Substitutions in a minibinder against a GIY-YIG nuclease family protein

The surface this binder covers is a stretch of strands and loops, edged by helix, where acidic side chains lie among glycines and exposed backbone. It belongs to a GIY-YIG nuclease family protein from Gammaproteobacteria, and the sequence used may be a single domain of that protein. The binder is a helical minibinder of 93 residues. Every structure and binding effect described here comes from calculation, with no laboratory measurement behind it.

Target sequence: MAKKTSYKLEFDGFWRSEDKQDIPEGTGIYCVYEGKYCDEGEDAGSIELLTLIYVGESKNVRQRIIKHEKFREWMQHTHKGTELCFSYAPYEGKVPDRKRISAALIYQHQPPSNKKQLNSFPYDKTQIVLSGNIDLLTEQFDLDKVLS

Starting binder: MELREAIERLVRLGEKGFRSKEDLREFLRTIREIMREVRKRVPDRKARYEANRVFNYVVKARKHPREEYFEKLKRYARELGEAYEEYARKVRQ

Structure prediction before any mutation:
């Protein structure tokens, strides 16, 4: 019988860079995006996601985002009229599972600021099921182990 | 409209359900007003988080209307109401 582990995540968001203090100090997965803030019309206050830049995990997502050494690199993936924005999926599970989840998201989506886990997925068969604010993420996908 | 009343209206709109684009539009207008006031007057991080979540989710639901999303809007509006009442209770002490 093939061994397959399924993880379900619900992403909350989005937060603008100026609102980083409102991101929860929770454990889980975070995504960094290029987004366009809408300041007029029916959709005023919303953010249109343009590019997934980076996927990470942390025991404290707020502190990780605020103090991340890659912040300048993330900024290079924005353009005039766009900005960094963030989403967060709570996950209180074990560190190995958190790393497996982030690796799956990185492998599946190939974000330009992630440098590891792009060409291999060294875990047993994994299913990811996403909900919430996931506009640029694949809602459900399975990954088999891939050794580089 | 007073913030408490706006939040109570949002909960009622979620309970009534979403049968048309106008229902979602009315919900969006209500949560936008709530977000504006919460950002100005409510320092409580949980209430601010819940308001942001409702706002972003209704934007999603307008783009991709699904019954699953309508049920989540109903639930998230209730959770915002609960967070605000918890905050309001603390302020009264």

In the starting model, the binder's third helix runs across the target from D12 and W15 to S46 and the loop around G132. Its second helix reaches the target's E42 loop, and its fourth reaches the target's E10. Each trial makes one substitution in the incumbent, the best design so far, and is judged against it.

Trial 1. Y57→R, in the binder's third helix, is predicted to diminish binding. The tyrosine rests against the target's G132. Arginine keeps that contact and adds a salt bridge to the target's E10 and a hydrogen bond to its N133. Nearby, binder R53 settles against target D12, while binder K60 trades its hydrogen bond to the G132 backbone for a salt bridge with target D135. That lost bond may be a cost, but the new contacts look favorable and do not readily explain the decline. The starting design remains the incumbent.

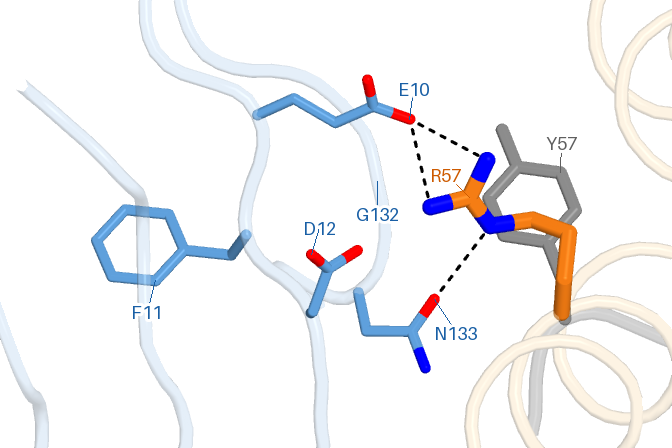
Y57→R near target E10, F11, D12, G132 and N133, with the old side chain in gray, the new one in orange and target residues in blue. The close-ups each come from a single predicted structure, whose polar contacts are dashed; the description keeps to bonds found in a majority of the models.

Trial 2. T30→V, in the second helix, is predicted to be tolerated, leaving binding about the same. Valine resembles threonine in size and branching but lacks the hydroxyl. Neither makes a lasting contact with the target, which probably explains the indifference. The incumbent keeps T30.

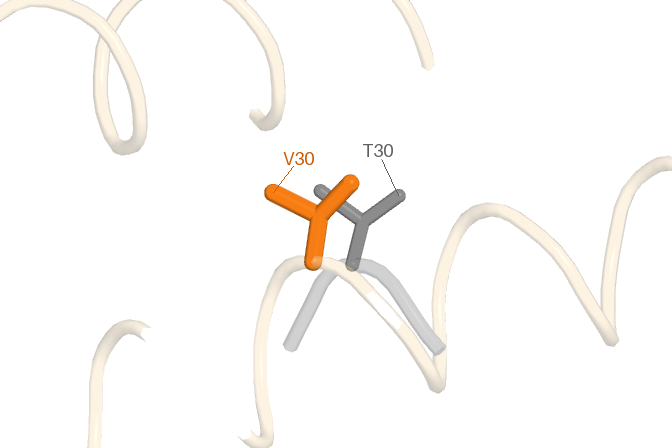
T30→V, with no target residue near enough to be drawn.

Trial 3. V59→A is predicted to be severely damaging. From the third helix, the valine sits against the target's S46, a strand residue. With alanine, no reliable arrangement of the two proteins emerges. Removing two methyl groups plausibly leaves a gap where the surfaces fitted closely, so even a modest nonpolar contact may matter. Valine stays.

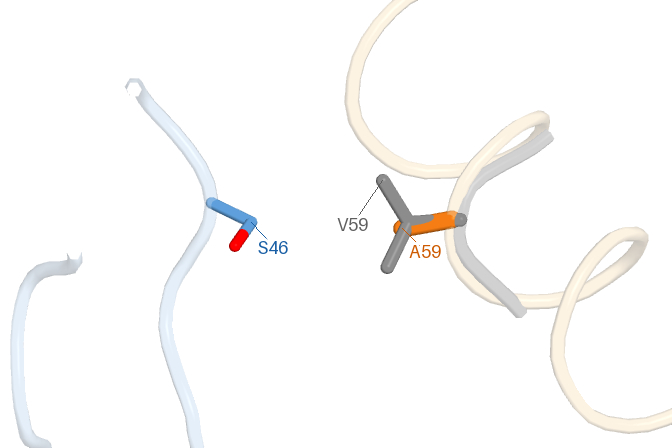
V59→A beside the target's S46.

Trial 4. K21→R makes essentially no difference to predicted binding. This second-helix position keeps its positive charge, and neither side chain engages the target consistently. Arginine can offer more hydrogen bonds than lysine, but it finds no target partner here. The substitution is not carried forward.

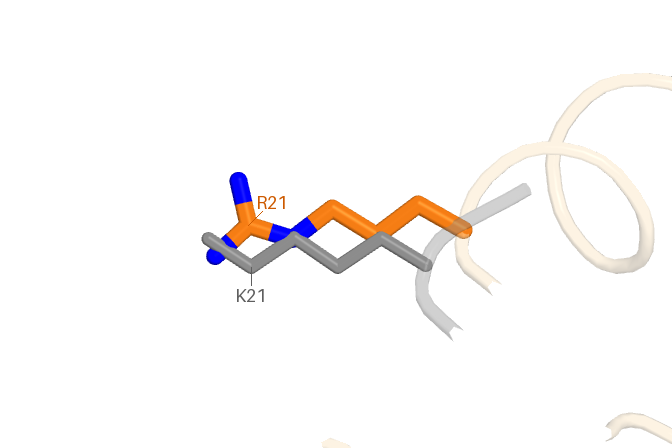
K21→R, at a position with no target residue close enough to show.

Trial 5. With R39→H, predicted binding falls sharply. The arginine, in the second helix, only grazes the target's D19, yet the histidine variant cannot be placed on the target with confidence. Histidine is shorter and mostly uncharged at neutral pH, so it may forfeit an attraction to this acidic loop. So faint a contact is an incomplete explanation for so large a loss. R39 is retained.

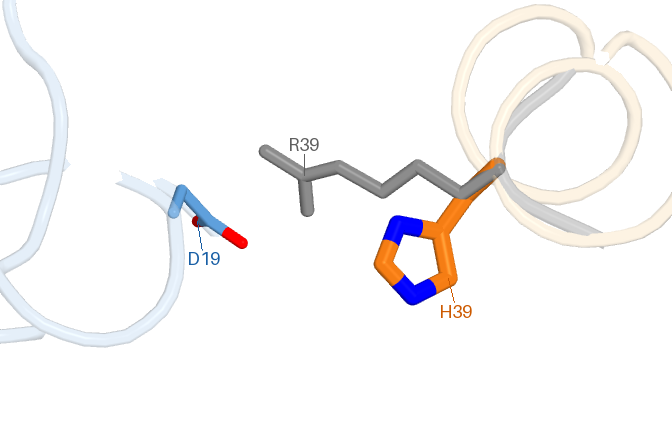
R39→H near the target's D19, with the variant laid onto the earlier design's pose.

Trial 6. R32→N, also in the second helix, is predicted to diminish binding greatly. The arginine donates hydrogen bonds to the backbone of the target's E42 and A44, and the asparagine variant yields no dependable complex. Asparagine can donate hydrogen bonds too, but it probably cannot reach as far, and it brings no positive charge to a loop rich in carboxylates. The incumbent is unchanged.

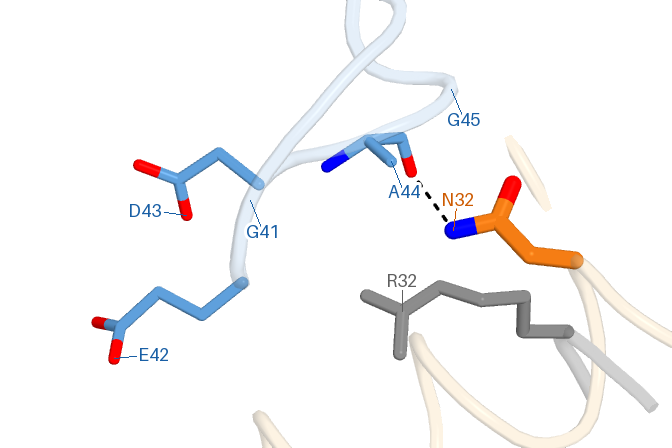
R32→N facing the target's G41, E42, D43, A44 and G45.

Trial 7. M35→L is predicted to boost binding. Neither residue at this second-helix position touches the target steadily, so contacts do not account for the gain. Leucine is less flexible than methionine and suits helices well, and it might steady the binder's own packing, though this is conjecture. The L35 design becomes the incumbent.

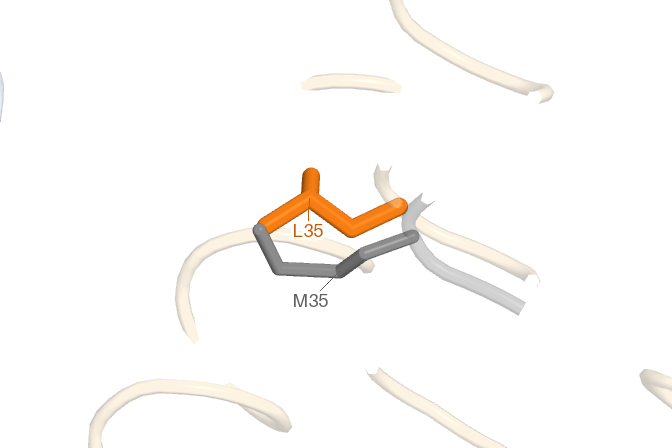
M35→L, with no target residue within drawing range.

Trial 8. R25→L is predicted to be tolerated, with binding little changed. The second-helix arginine forms a salt bridge with the target's E42, whereas leucine simply leans against that residue. An exposed salt bridge often contributes little because water competes for both charges, and the nonpolar contact may make up the difference. With no clear gain, R25 stays.

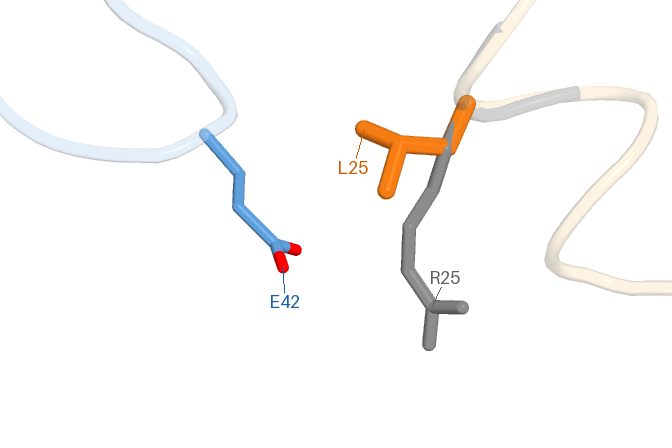
R25→L next to the target's E42.

Trial 9. K60→D, in the third helix, is predicted to be highly damaging. The lysine lies against the target's G132 and hydrogen bonds to its backbone. Aspartate loses both contacts and instead hydrogen bonds to target N133, while binder Y57 gains a hydrogen bond to target E10. These additions apparently cannot replace what lysine supplies, and a negative charge near the target's D135 may add to the cost. The variant is set aside.

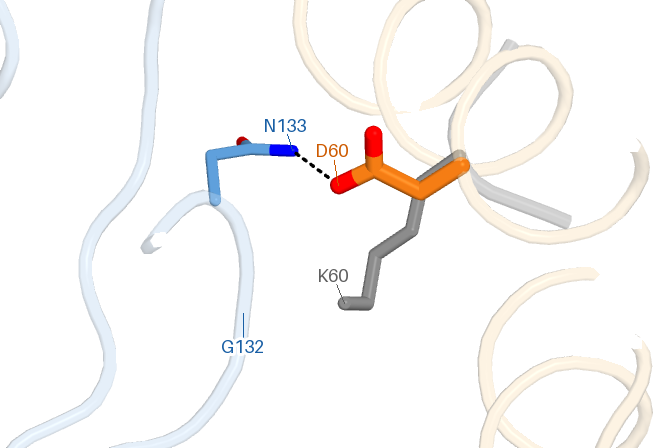
K60→D alongside the target's G132 and N133.

Trial 10. At the same position, K60→P is predicted to diminish binding drastically. No credible bound arrangement is found. Proline cannot reproduce lysine's hydrogen bond to the target's G132, and it also tends to distort a helix. Together, the two replacements suggest that a long hydrogen-bond donor suits this spot. The incumbent keeps K60.

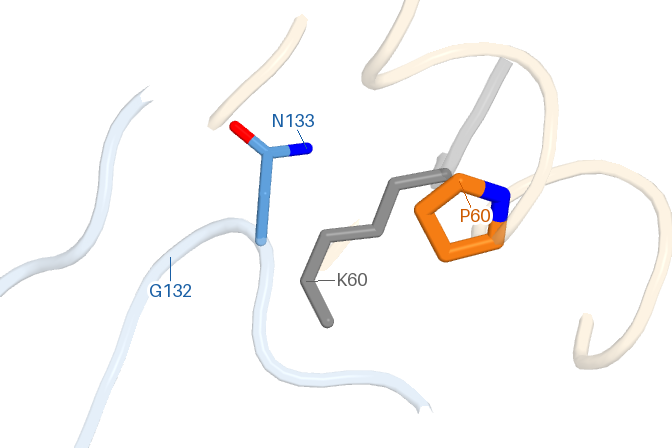
K60→P by the target's G132 and N133.

Trial 11. A steep drop in binding is predicted for F55→K. The phenylalanine of the third helix covers the target's G45 and S46, and the lysine variant has no well-defined placement. Glycine has no side chain, so it leaves backbone open for a flat ring to lie on. A flexible, charged lysine is probably a poor substitute for that surface, even on an acidic target. F55 remains.

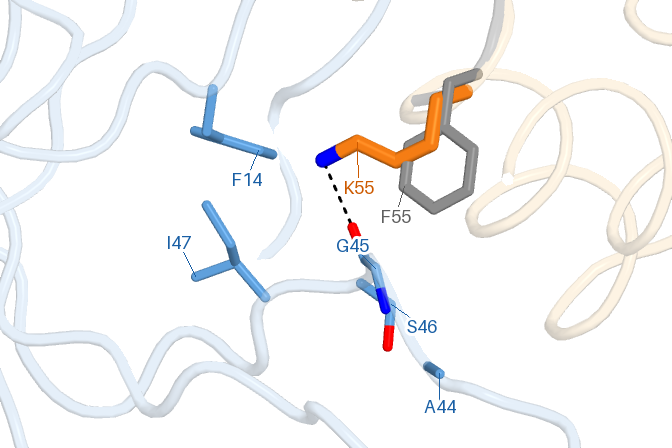
F55→K among the target's F14, A44, G45, S46 and I47.

Trial 12. Y57→R, now made in the L35 design, is predicted to be advantageous. Here the tyrosine only brushes the target's G132. Arginine lies against target E10 and G132, forms salt bridges with E10 and D12, and hydrogen bonds to N133 and the F11 backbone. Binder R53 also gains close contact and a salt bridge with target D12, and the backbone of binder N56 bonds to target N133. In exchange, N56 stops resting on target F14, and binder K63 loses its salt bridge to target D135.

Compared with trial 1, the arginine makes a richer network and binder K60 keeps its backbone hydrogen bond, which may explain the reversal. The two variants differ only at position 35, but how that residue exerts its influence is unclear. The design with L35 and R57 becomes the incumbent.

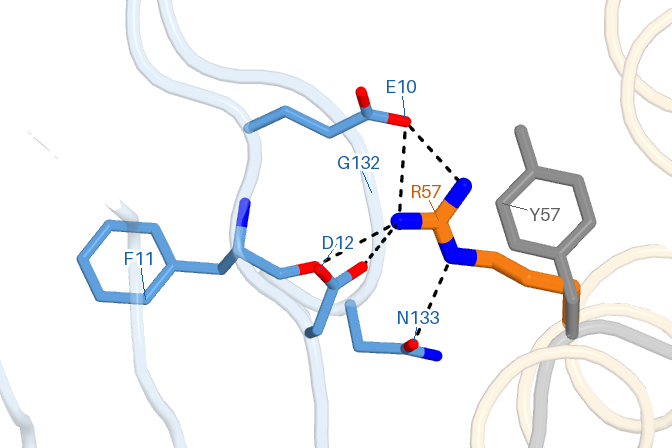
Y57→R in the L35 design, with the target's E10, F11, D12, G132 and N133.

Trial 13. L28→I, in the second helix, is predicted to be very damaging. The leucine makes only glancing contact with the target's E42 and D43, yet its isomer gives no trustworthy complex. Isoleucine branches closer to the backbone and could disturb the helix or its packing, but the contacts alone do not explain the size of the effect. Leucine is kept.

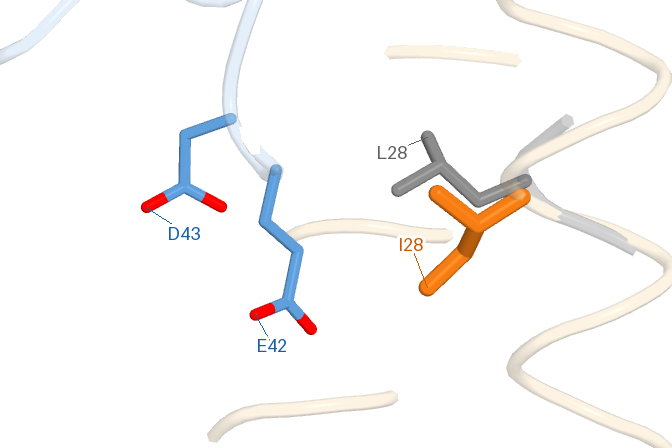
L28→I near the target's E42 and D43.

Trial 14. R53→H is predicted to diminish binding markedly. In the incumbent, this third-helix arginine presses against the target's D12 and pairs with its charge. With histidine, the binder's position becomes uncertain. The shorter, largely neutral ring is unlikely to sustain that salt bridge, so R53 appears to be an important part of the network around D12. It stays in place.

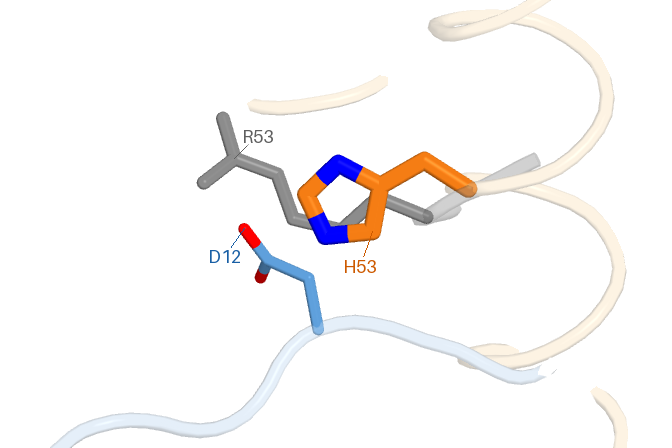
R53→H beside the target's D12.

Trial 15. For K63→Q, the prediction is a large loss of binding. The lysine, late in the third helix, now only skims the target's D135, but the glutamine variant finds no convincing placement. Removing a positive charge may weaken longer-range attraction to the acidic surface, although so light a contact leaves the cause uncertain. The incumbent stands.

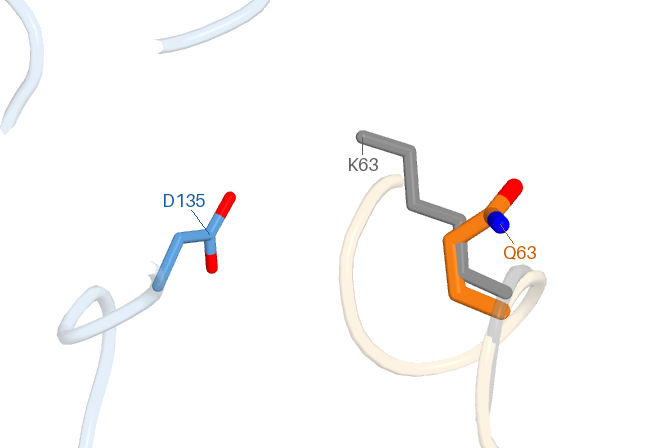
K63→Q near the target's D135, with the variant superimposed on the earlier design's pose.

The best design overall carries M35→L and Y57→R. It is predicted to bind far better than the starting design, and its interface is modelled with confidence.

Final binder: MELREAIERLVRLGEKGFRSKEDLREFLRTIREILREVRKRVPDRKARYEANRVFNRVVKARKHPREEYFEKLKRYARELGEAYEEYARKVRQ

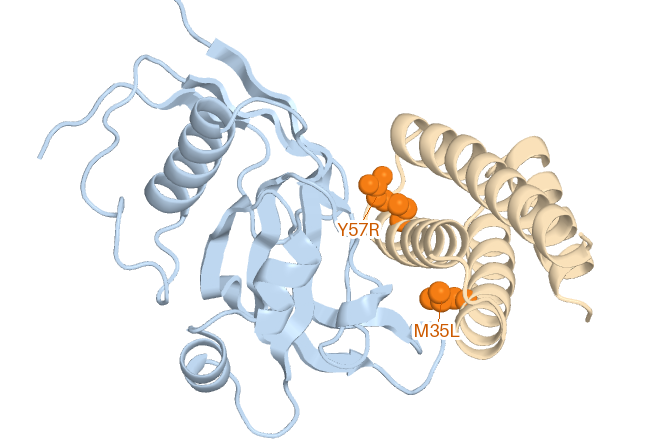
The whole final complex, with the target in pale blue, the binder in pale orange and the side chains that differ from the start as orange spheres.

For this target, the predictions favor long, positively charged side chains that reach carboxylates or exposed backbone. Binder R53 and R57 engage the target's D12 and E10 region, with R57 favored only alongside L35. Binder R32 bonds to the backbone of target E42 and A44, binder K60 bonds to that of target G132, and binder R39 pairs with target D19 in the final model. Among these polar contacts, the binder's aromatic F55 and branched V59 provide a close nonpolar fit at target G45 and S46.

Other binder residues contribute contacts that no trial tests. Y49 lies on target D12, W15 and P24, and N52 and N56 bond to backbone around target G13 and F14. R48 pairs with target D22, the binder's R62 with target E42 and D43, and K72 and Y76 with target E10.

The predictions argue against shortening or neutralizing the basic residues at binder positions 32, 39, 53 and 63, placing aspartate or proline at 60, putting lysine at 55, or shrinking 59. They also prefer leucine at 28 and 35, despite little or no target contact. Positions 21, 25 and 30 accept the substitutions tried, and R25 shows that a modelled salt bridge can be dispensable.